The target is a DUF1330 domain-containing protein.

Target sequence: MSKAYVVAEIQVTNADAYAEYRPLATASVAQYGGQFLVRGGTRVQKEGRDDAHNEGWRSVLVEFPSLQQAQLWYDSVEYAKAMEIRHANSIGRLFIVEGI

Starting minibinder sequence: SQRQEVRDVAERFAAEIRRLVRAGDRAEARRLLDHAIRLFGKKARGFGLDPRPFVAIVRSLEPAVNR

The predicted pose of the binder on its target:
Amino acid sequence: MSKAYVVAEIQVTNADAYAEYRPLATASVAQYGGQFLVRGGTRVQKEGRDDAHNEGWRSVLVEFPSLQQAQLWYDSVEYAKAMEIRHANSIGRLFIVEGI
Amino acid sequence: SQRQEVRDVAERFAAEIRRLVRAGDRAEARRLLDHAIRLFGKKARGFGLDPRPFVAIVRSLEPAVNR
């Protein structure tokens, strides 16, 4: 069964309010069998003219055992509160892709 | 099935909403109910499904949440 990857680019707009997101997200990911592979790690720009767009942006990569598990996590009760905190205190995008 | 997947999500939310009501945490139960209604609407429509049966599952808890 192919793994799946949650890919997100996040810029935090209210750091104090956002601080509660991390433990809730971490716990929910673990409960659905996921693991963080990248969480705000150093980025090295190679191409593109988006240095101003990328300033302050954090990359996140989470691996799940399957596309179904990643979607169950995203739609879960356990992630629901974390998602609301993220939506209220950050901008960005998040999508799920199936691996090879 | 996609229909069963959306129903399963709705049932998990309903179970947690009931637990919060029993624990006396009606503010959190209200927030979760509102979140669930939005989620099911989006998820059902993404599959081409009528969202109303799924919304009804959690909305049936609204009197208890508001009491």
């Amino acid at each position: 069964m192919s793994k799946a990857y949650v890919v997100a680019e996040i810029q935090v707009t209210n750091a104090d309010a956002y601080a509660e997101y991390r433990p809730l997200a971490t716990a929910s990911v673990a409960q659905y069998g996921g693991q963080f592979l990248v969480r705000g790690g150093t980025r090295v720009q190679k191409e593109g003219r988006d240095d101003a767009h990328n300033e302050g942006w954090r990359s996140v990569l989470v691996e799940f055992p399957s596309l179904q598990q990643a979607q169950l996590w995203y739609d879960s009760v356990e992630y629901a509160k974390a998602m609301e905190i993220r939506h209220a205190n950050s901008i960005g995008r998040l999508f799920i892709v199936e691996g090879i | 099935s996609q229909r069963q997947e959306v129903r399963d999500v709705a049932e998990r939310f309903a179970a947690e909403i009931r637990r919060l009501v029993r624990a006396g945490d009606r503010a959190e139960a209200r927030r979760l109910l509102d979140h669930a209604i939005r989620l099911f609407g989006k998820k059902a429509r993404g599959f081409g499904l009528d969202p109303r049966p799924f919304v009804a599952i959690v909305r049936s808890l609204e009197p208890a949440v508001n009491r």

All structures, and all verdicts on whether a mutation strengthens or weakens binding, are computed rather than measured.

## Round 1: V9I

Val9 lies in helix 1 of the starting binder, which has no reliable pose from which to read contacts. V9I is computed to be favorable and gives the new working design. Ile9 rests against the target's Asp75, so its extra carbon may help seat the helix.

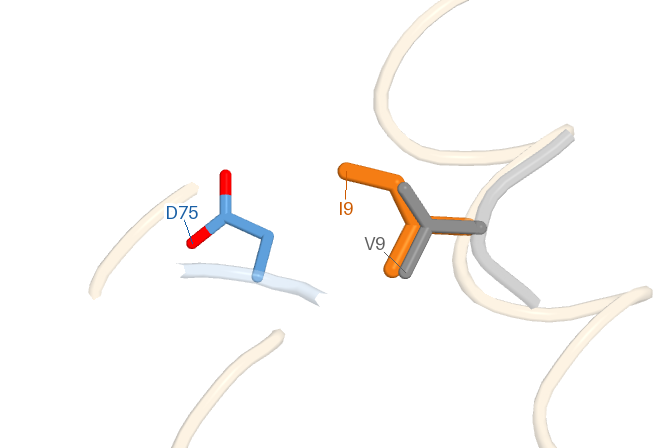
V9I beside target Asp75, with the old side chain gray, the new one orange and target residues blue. Dashes in these pictures mark polar contacts in a single prediction; only those that persist from model to model count as bonds in the text.

## Round 2: K42R+F54Y

Neither Lys42 in helix 2 nor Phe54 in helix 3 makes lasting contact with the target. K42R+F54Y comes out ahead in the prediction and is kept. Arg42 grazes the target's Met83 and His87, while Tyr54 stays off the interface. Arginine's longer reach may help, though either mutation could be responsible.

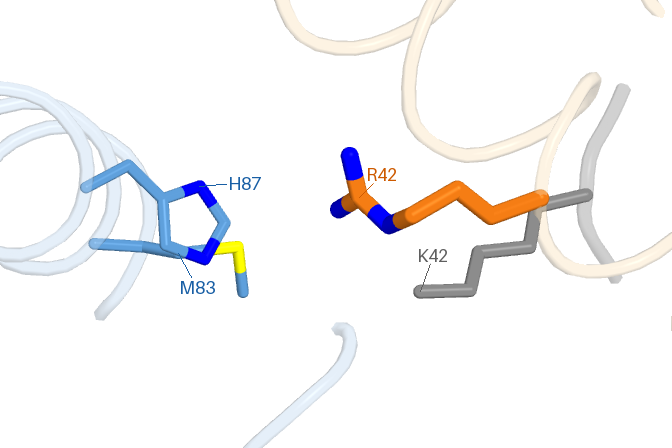
K42R with target Met83 and His87.

## Round 3: E16I+H35M

Glu16 in helix 1 lies against the target's Val77. His35 in helix 2 nestles among target Ala80, Met83 and Glu84, hydrogen bonding to the last. E16I+H35M is predicted to destabilize the complex greatly and is dropped. No reliable pose remains. Methionine cannot replace histidine's hydrogen bond, which is one plausible cause.

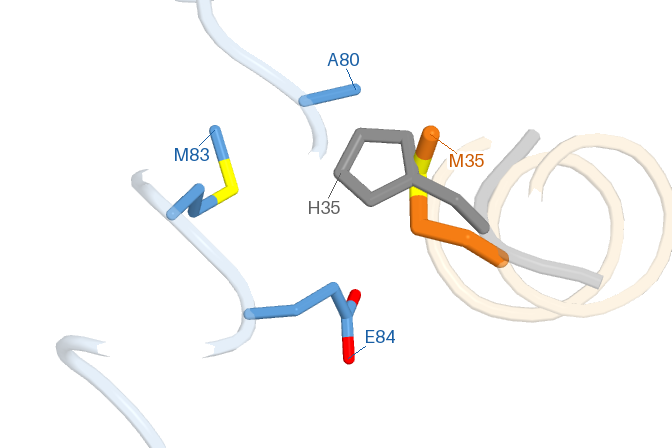
H35M laid onto the earlier design's pose, with target Ala80, Met83 and Glu84.

## Round 4: H35F

H35F changes only the histidine that meets the target's Ala80, Met83 and Glu84. It is computed to be strongly unfavorable, so His35 stays. The variant cannot be placed on the target with confidence. Phenylalanine keeps a flat ring but, like methionine, has no side-chain donor for Glu84, suggesting that nonpolar packing is not enough here.

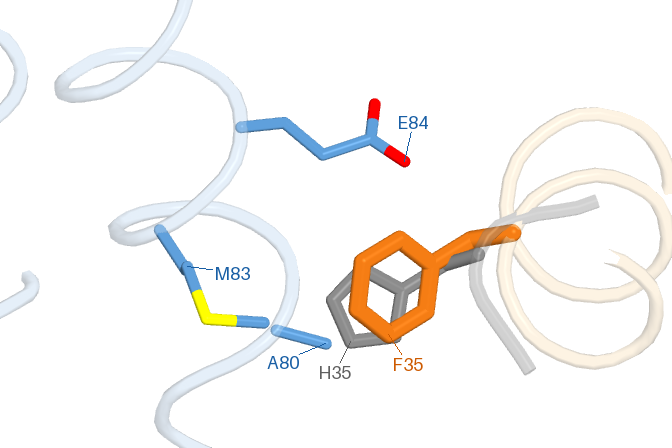
H35F with target Ala80, Met83 and Glu84.

## Round 5: E5D+R31P

Glu5 in helix 1 has no stable target contact, and Arg31 in helix 2 sits near the target's Lys81, another positive charge. E5D+R31P comes out behind in the prediction and is discarded. Neither new residue engages the target. Proline may disturb helix 2 enough to outweigh any relief from repulsion, although Asp5 could also contribute.

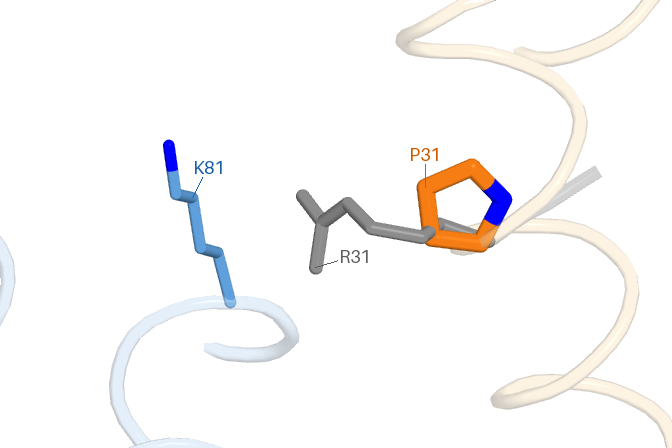
R31P with target Lys81.

## Round 6: R42F

R42F puts an aromatic ring in place of the arginine that skims the target's Met83 and His87. The prediction puts it far behind, and Arg42 is retained. The binder loses its well-defined pose. Such light contacts hardly explain so large an effect, but the position may need a flexible, positively charged side chain.

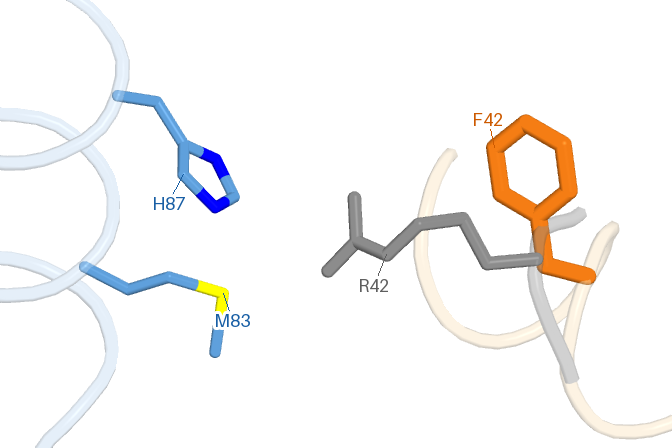
R42F with target Met83 and His87.

## Round 7: R12I

Arg12 in helix 1 brushes the target's Leu72 and Val77. R12I is predicted to be highly destabilizing and is set aside. No convincing pose emerges, even though those neighbors are hydrophobic. Arginine's length or charge may matter more than its faint contacts suggest.

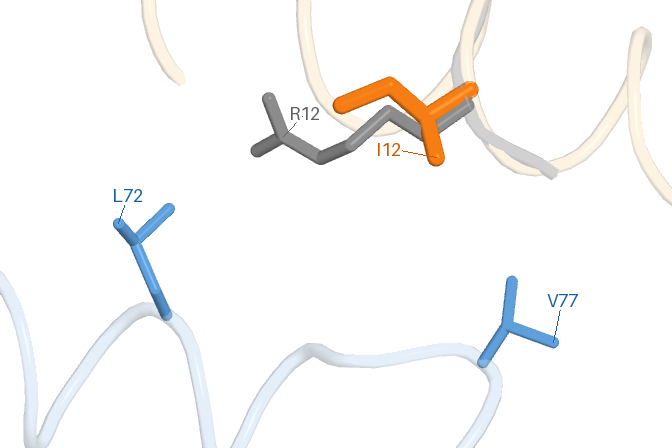
R12I laid onto the earlier design's pose, with target Leu72 and Val77.

## Round 8: F13H+F47Y

Phe13 in helix 1 covers the target's Asp75, Ser76 and Val77, while Phe47 in helix 2 has no regular partner on the target. F13H+F47Y is predicted to stabilize the complex and joins the working design.

His13 leans only on Val77, Tyr47 remains off the interface, and the binder's Arg31 no longer holds its charge close to target Lys81. A smaller, more polar ring may suit this partly polar patch, but the two mutations are not tested separately.

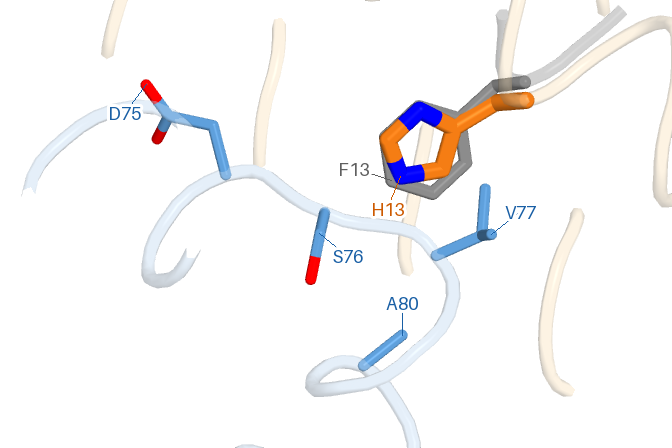
F13H with target Asp75, Ser76, Val77 and Ala80.

## Round 9: E5N+E28L

The binder's Glu5 now lies near the target's similarly charged Asp75, and Glu28 in helix 2 just reaches target Lys81. E5N+E28L is computed to be very unfavorable and is not kept.

Asn5 has no lasting contact, and Leu28 still only grazes Lys81. The binder shifts: its Glu16 forms a salt bridge with Lys81, its Arg19 brings a like charge near that lysine, its Arg31 moves from Lys81 to target Glu84, and its Ile9 leaves Asp75. Removing both acids may upset the charge pattern that positions the helices.

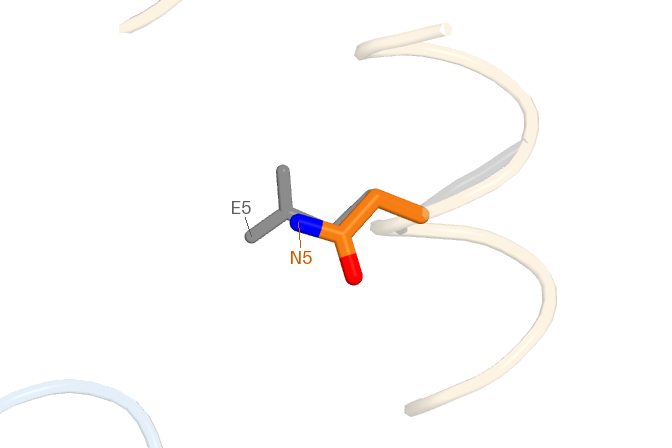
E5N with the old binder laid onto the new pose and no target residue close enough to draw.

## Round 10: I9N+R31Y

The binder's Ile9 and Arg31 rest on the target's Asp75 and Lys81, respectively. I9N+R31Y falls behind in the prediction, leaving the working design unchanged.

Asn9 hydrogen bonds to the Asp75 backbone, and Tyr31 lies against target Glu84. In the altered pose, binder Glu5 bonds to target Gln68 and meets Leu72, and binder His13 reaches target Ser76. However, the binder's His35 loses both its contact with Ala80 and its hydrogen bond to Glu84, which may cost more than the new contacts return.

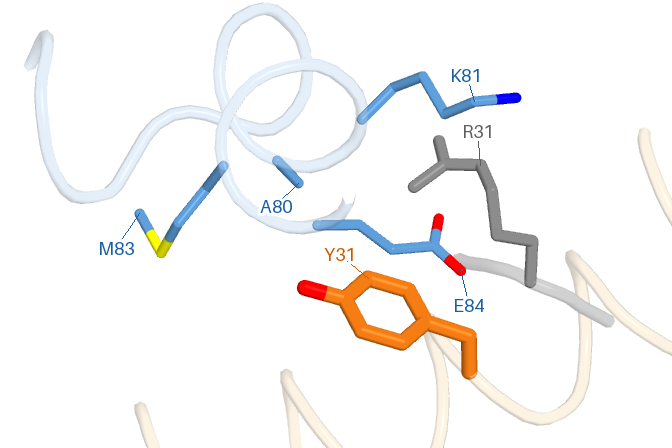
R31Y with target Ala80, Lys81, Met83 and Glu84.

## Round 11: I9T+V65I

I9T+V65I changes the isoleucine against the target's Asp75 and a helix 3 valine with no persistent target contact. The pair is computed to be favorable and is carried forward. Thr9 touches Asp75 only lightly, and Ile65 stays out of the interface. Threonine keeps isoleucine's branched shape while adding polarity, which may suit an acidic neighbor, but Ile65 could also account for the gain.

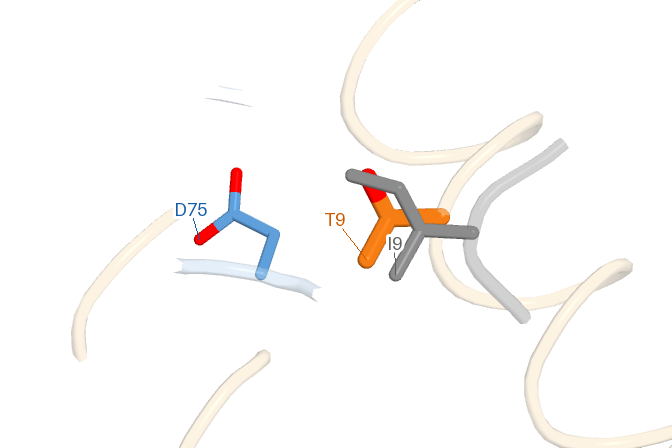
I9T with target Asp75.

## Round 12: F40I+R45E

Phe40 and Arg45 both lie in helix 2 without consistently touching the target. F40I+R45E comes out ahead in the prediction and is adopted. The new residues do not engage the target either, so contacts leave the result unexplained. An indirect effect on helix packing or overall charge is possible.

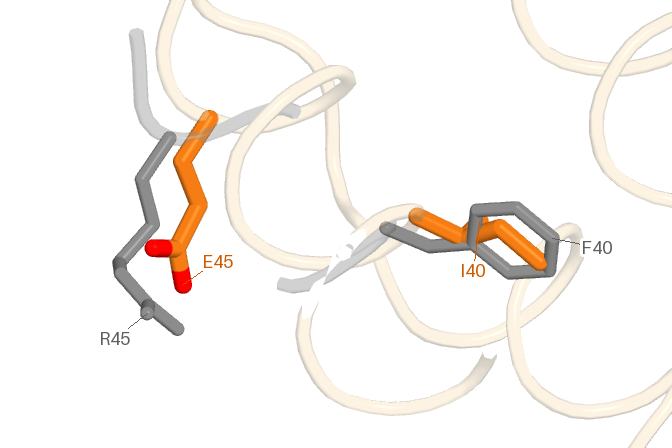
F40I+R45E, with no target residue close enough to draw.

## Round 13: L32F

Leu32 in helix 2 makes glancing contact with the target's Ala80. L32F is predicted to destabilize the complex and is dropped. Phe32 presses on target Val77 and Ala80, while the binder's His13 loses its hold on Val77. The larger ring seems to gain its contacts at a neighbor's expense.

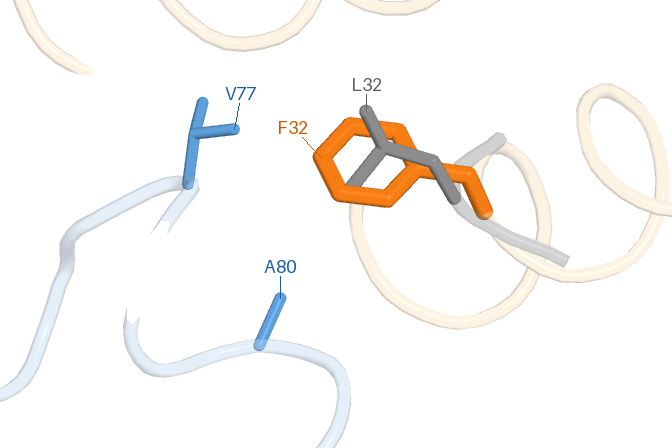
L32F with target Val77 and Ala80.

## Round 14: R38Y+R42Y

In helix 2, Arg38 forms a salt bridge with the target's Glu84, and Arg42 skims target Tyr74, Met83 and His87. R38Y+R42Y lands far behind in the prediction, so both arginines stay.

Both tyrosines lie against His87, with Tyr38 hydrogen bonding to it and also touching Glu84. The pose moves, so that binder Arg12 and His13 engage target Asp75, binder Leu39 leaves it, and binder His13 and Glu16 come off target Val77. Neutral rings apparently cannot make up for the lost salt bridge and packing.

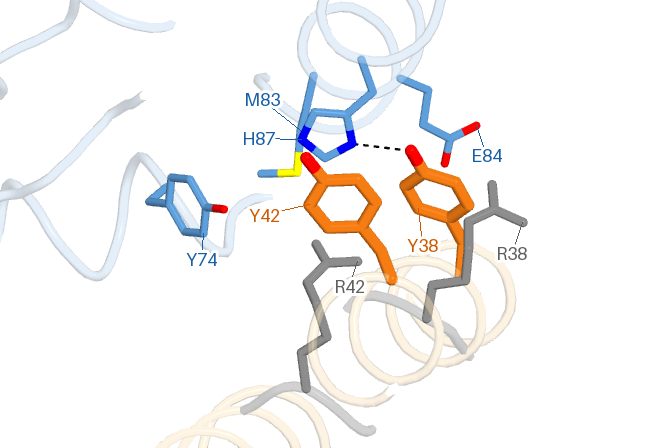
R38Y+R42Y with target Tyr74, Met83, Glu84 and His87.

## Round 15: E28D+R42L

E28D+R42L shortens the glutamate that brushes the target's Lys81 and replaces the arginine beside target Tyr74, Met83 and His87. It is computed to be markedly unfavorable and is discarded.

In a shifted pose, Asp28 has no stable contact, Leu42 grazes target Val77, and binder Leu39 loses target Met83. Every uncharged replacement for Arg42 has accompanied a large predicted loss, which points to a role for its charge, though only R42F is tested alone.

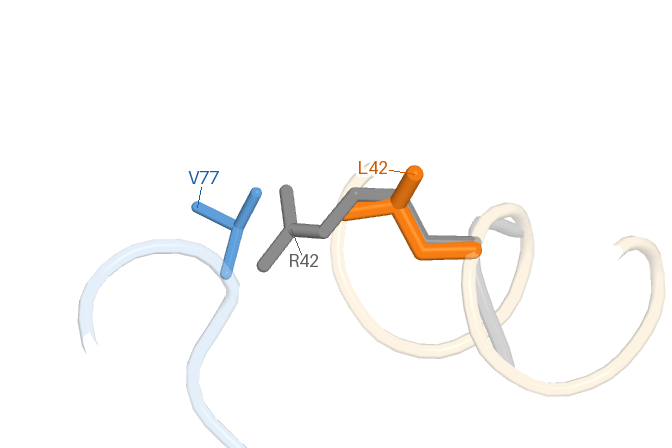
R42L with target Val77, the old binder laid onto the new pose.

## Round 16: E5Q+L32F

E5Q+L32F neutralizes the glutamate near the target's Asp75 and enlarges the leucine at the edge of target Ala80. The pair is predicted to destabilize the complex severely and is not adopted.

Gln5 makes no lasting contact, and Phe32 again covers target Val77 and Ala80. Because L32F alone costs less, E5Q appears to add to the damage. The contacts do not show why, since removing a like charge would be expected to help.

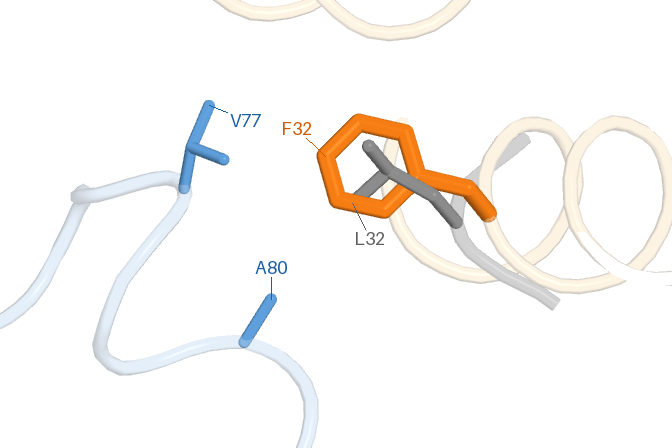
L32F with target Val77 and Ala80.

## Round 17: R12F+H13R

In helix 1, Arg12 lightly touches the target's Leu72 and Val77, and His13 sits against that same valine. R12F+H13R comes out far behind in the prediction and is rejected. No dependable pose is found. As with R12I, a hydrophobic residue at position 12 may be to blame, although Arg13 could also fit poorly.

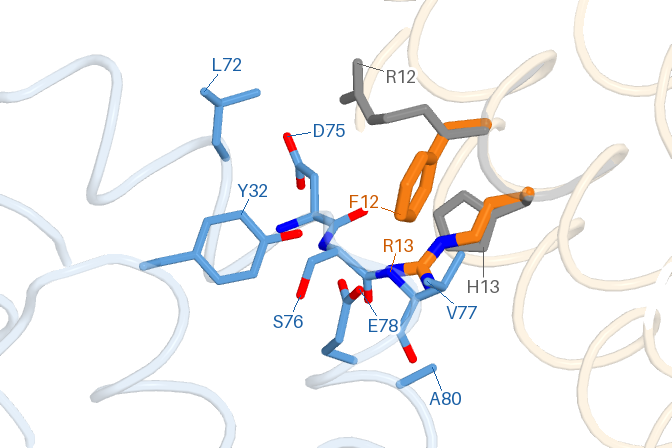
R12F+H13R laid onto the earlier design's pose, with target Tyr32, Leu72, Asp75, Ser76, Val77, Glu78 and Ala80.

## The final design

The working design from round 12 is the best overall and comes out far ahead of the start in the prediction. It carries V9T+F13H+F40I+K42R+R45E+F47Y+F54Y+V65I, and its interface is modelled with confidence.

Final sequence: SQRQEVRDTAERHAAEIRRLVRAGDRAEARRLLDHAIRLIGRKAEGYGLDPRPYVAIVRSLEPAINR

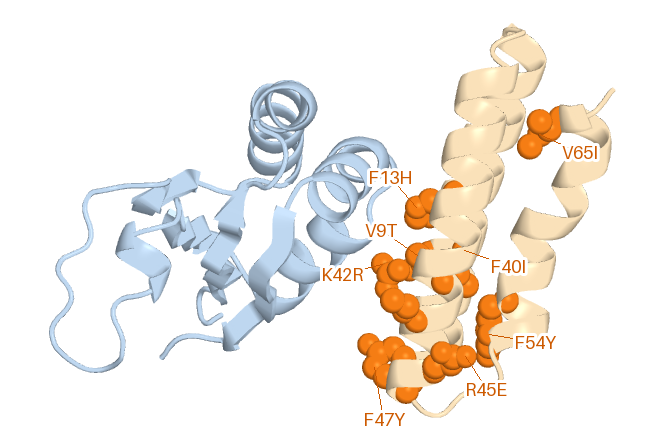
The final complex, with the target pale blue, the binder pale orange and side chains that differ from the start as orange spheres.

## What this target wants

The predictions favor a binder whose helix 2 combines polar anchors with hydrophobic packing. His35 fits against the target's Ala80, Met83 and Glu84, and this position appears to need a hydrogen bond donor. Positive side chains at binder positions 38 and 43 form salt bridges with target Glu84 and Asp75, respectively. The binder's Leu39 lies across target Asp75 and Met83, and its Arg31 rests on target Lys81. Positions 39 and 43 are never varied, so their roles are inferred from the model alone.

In helix 1, His13 and Glu16 cover the target's Val77, and the favored designs have isoleucine or threonine at position 9. The predictions also favor keeping the binder's Glu5, Arg12 and Arg42, although their contacts look slight or even repulsive.

The changes to avoid are hydrophobic or bulky neutral replacements at binder positions 12, 35 and 42, a large ring at 32 and, less certainly, proline in helix 2 or loss of the Arg38 salt bridge. Variants that gain contacts while displacing existing ones consistently come out behind in the prediction.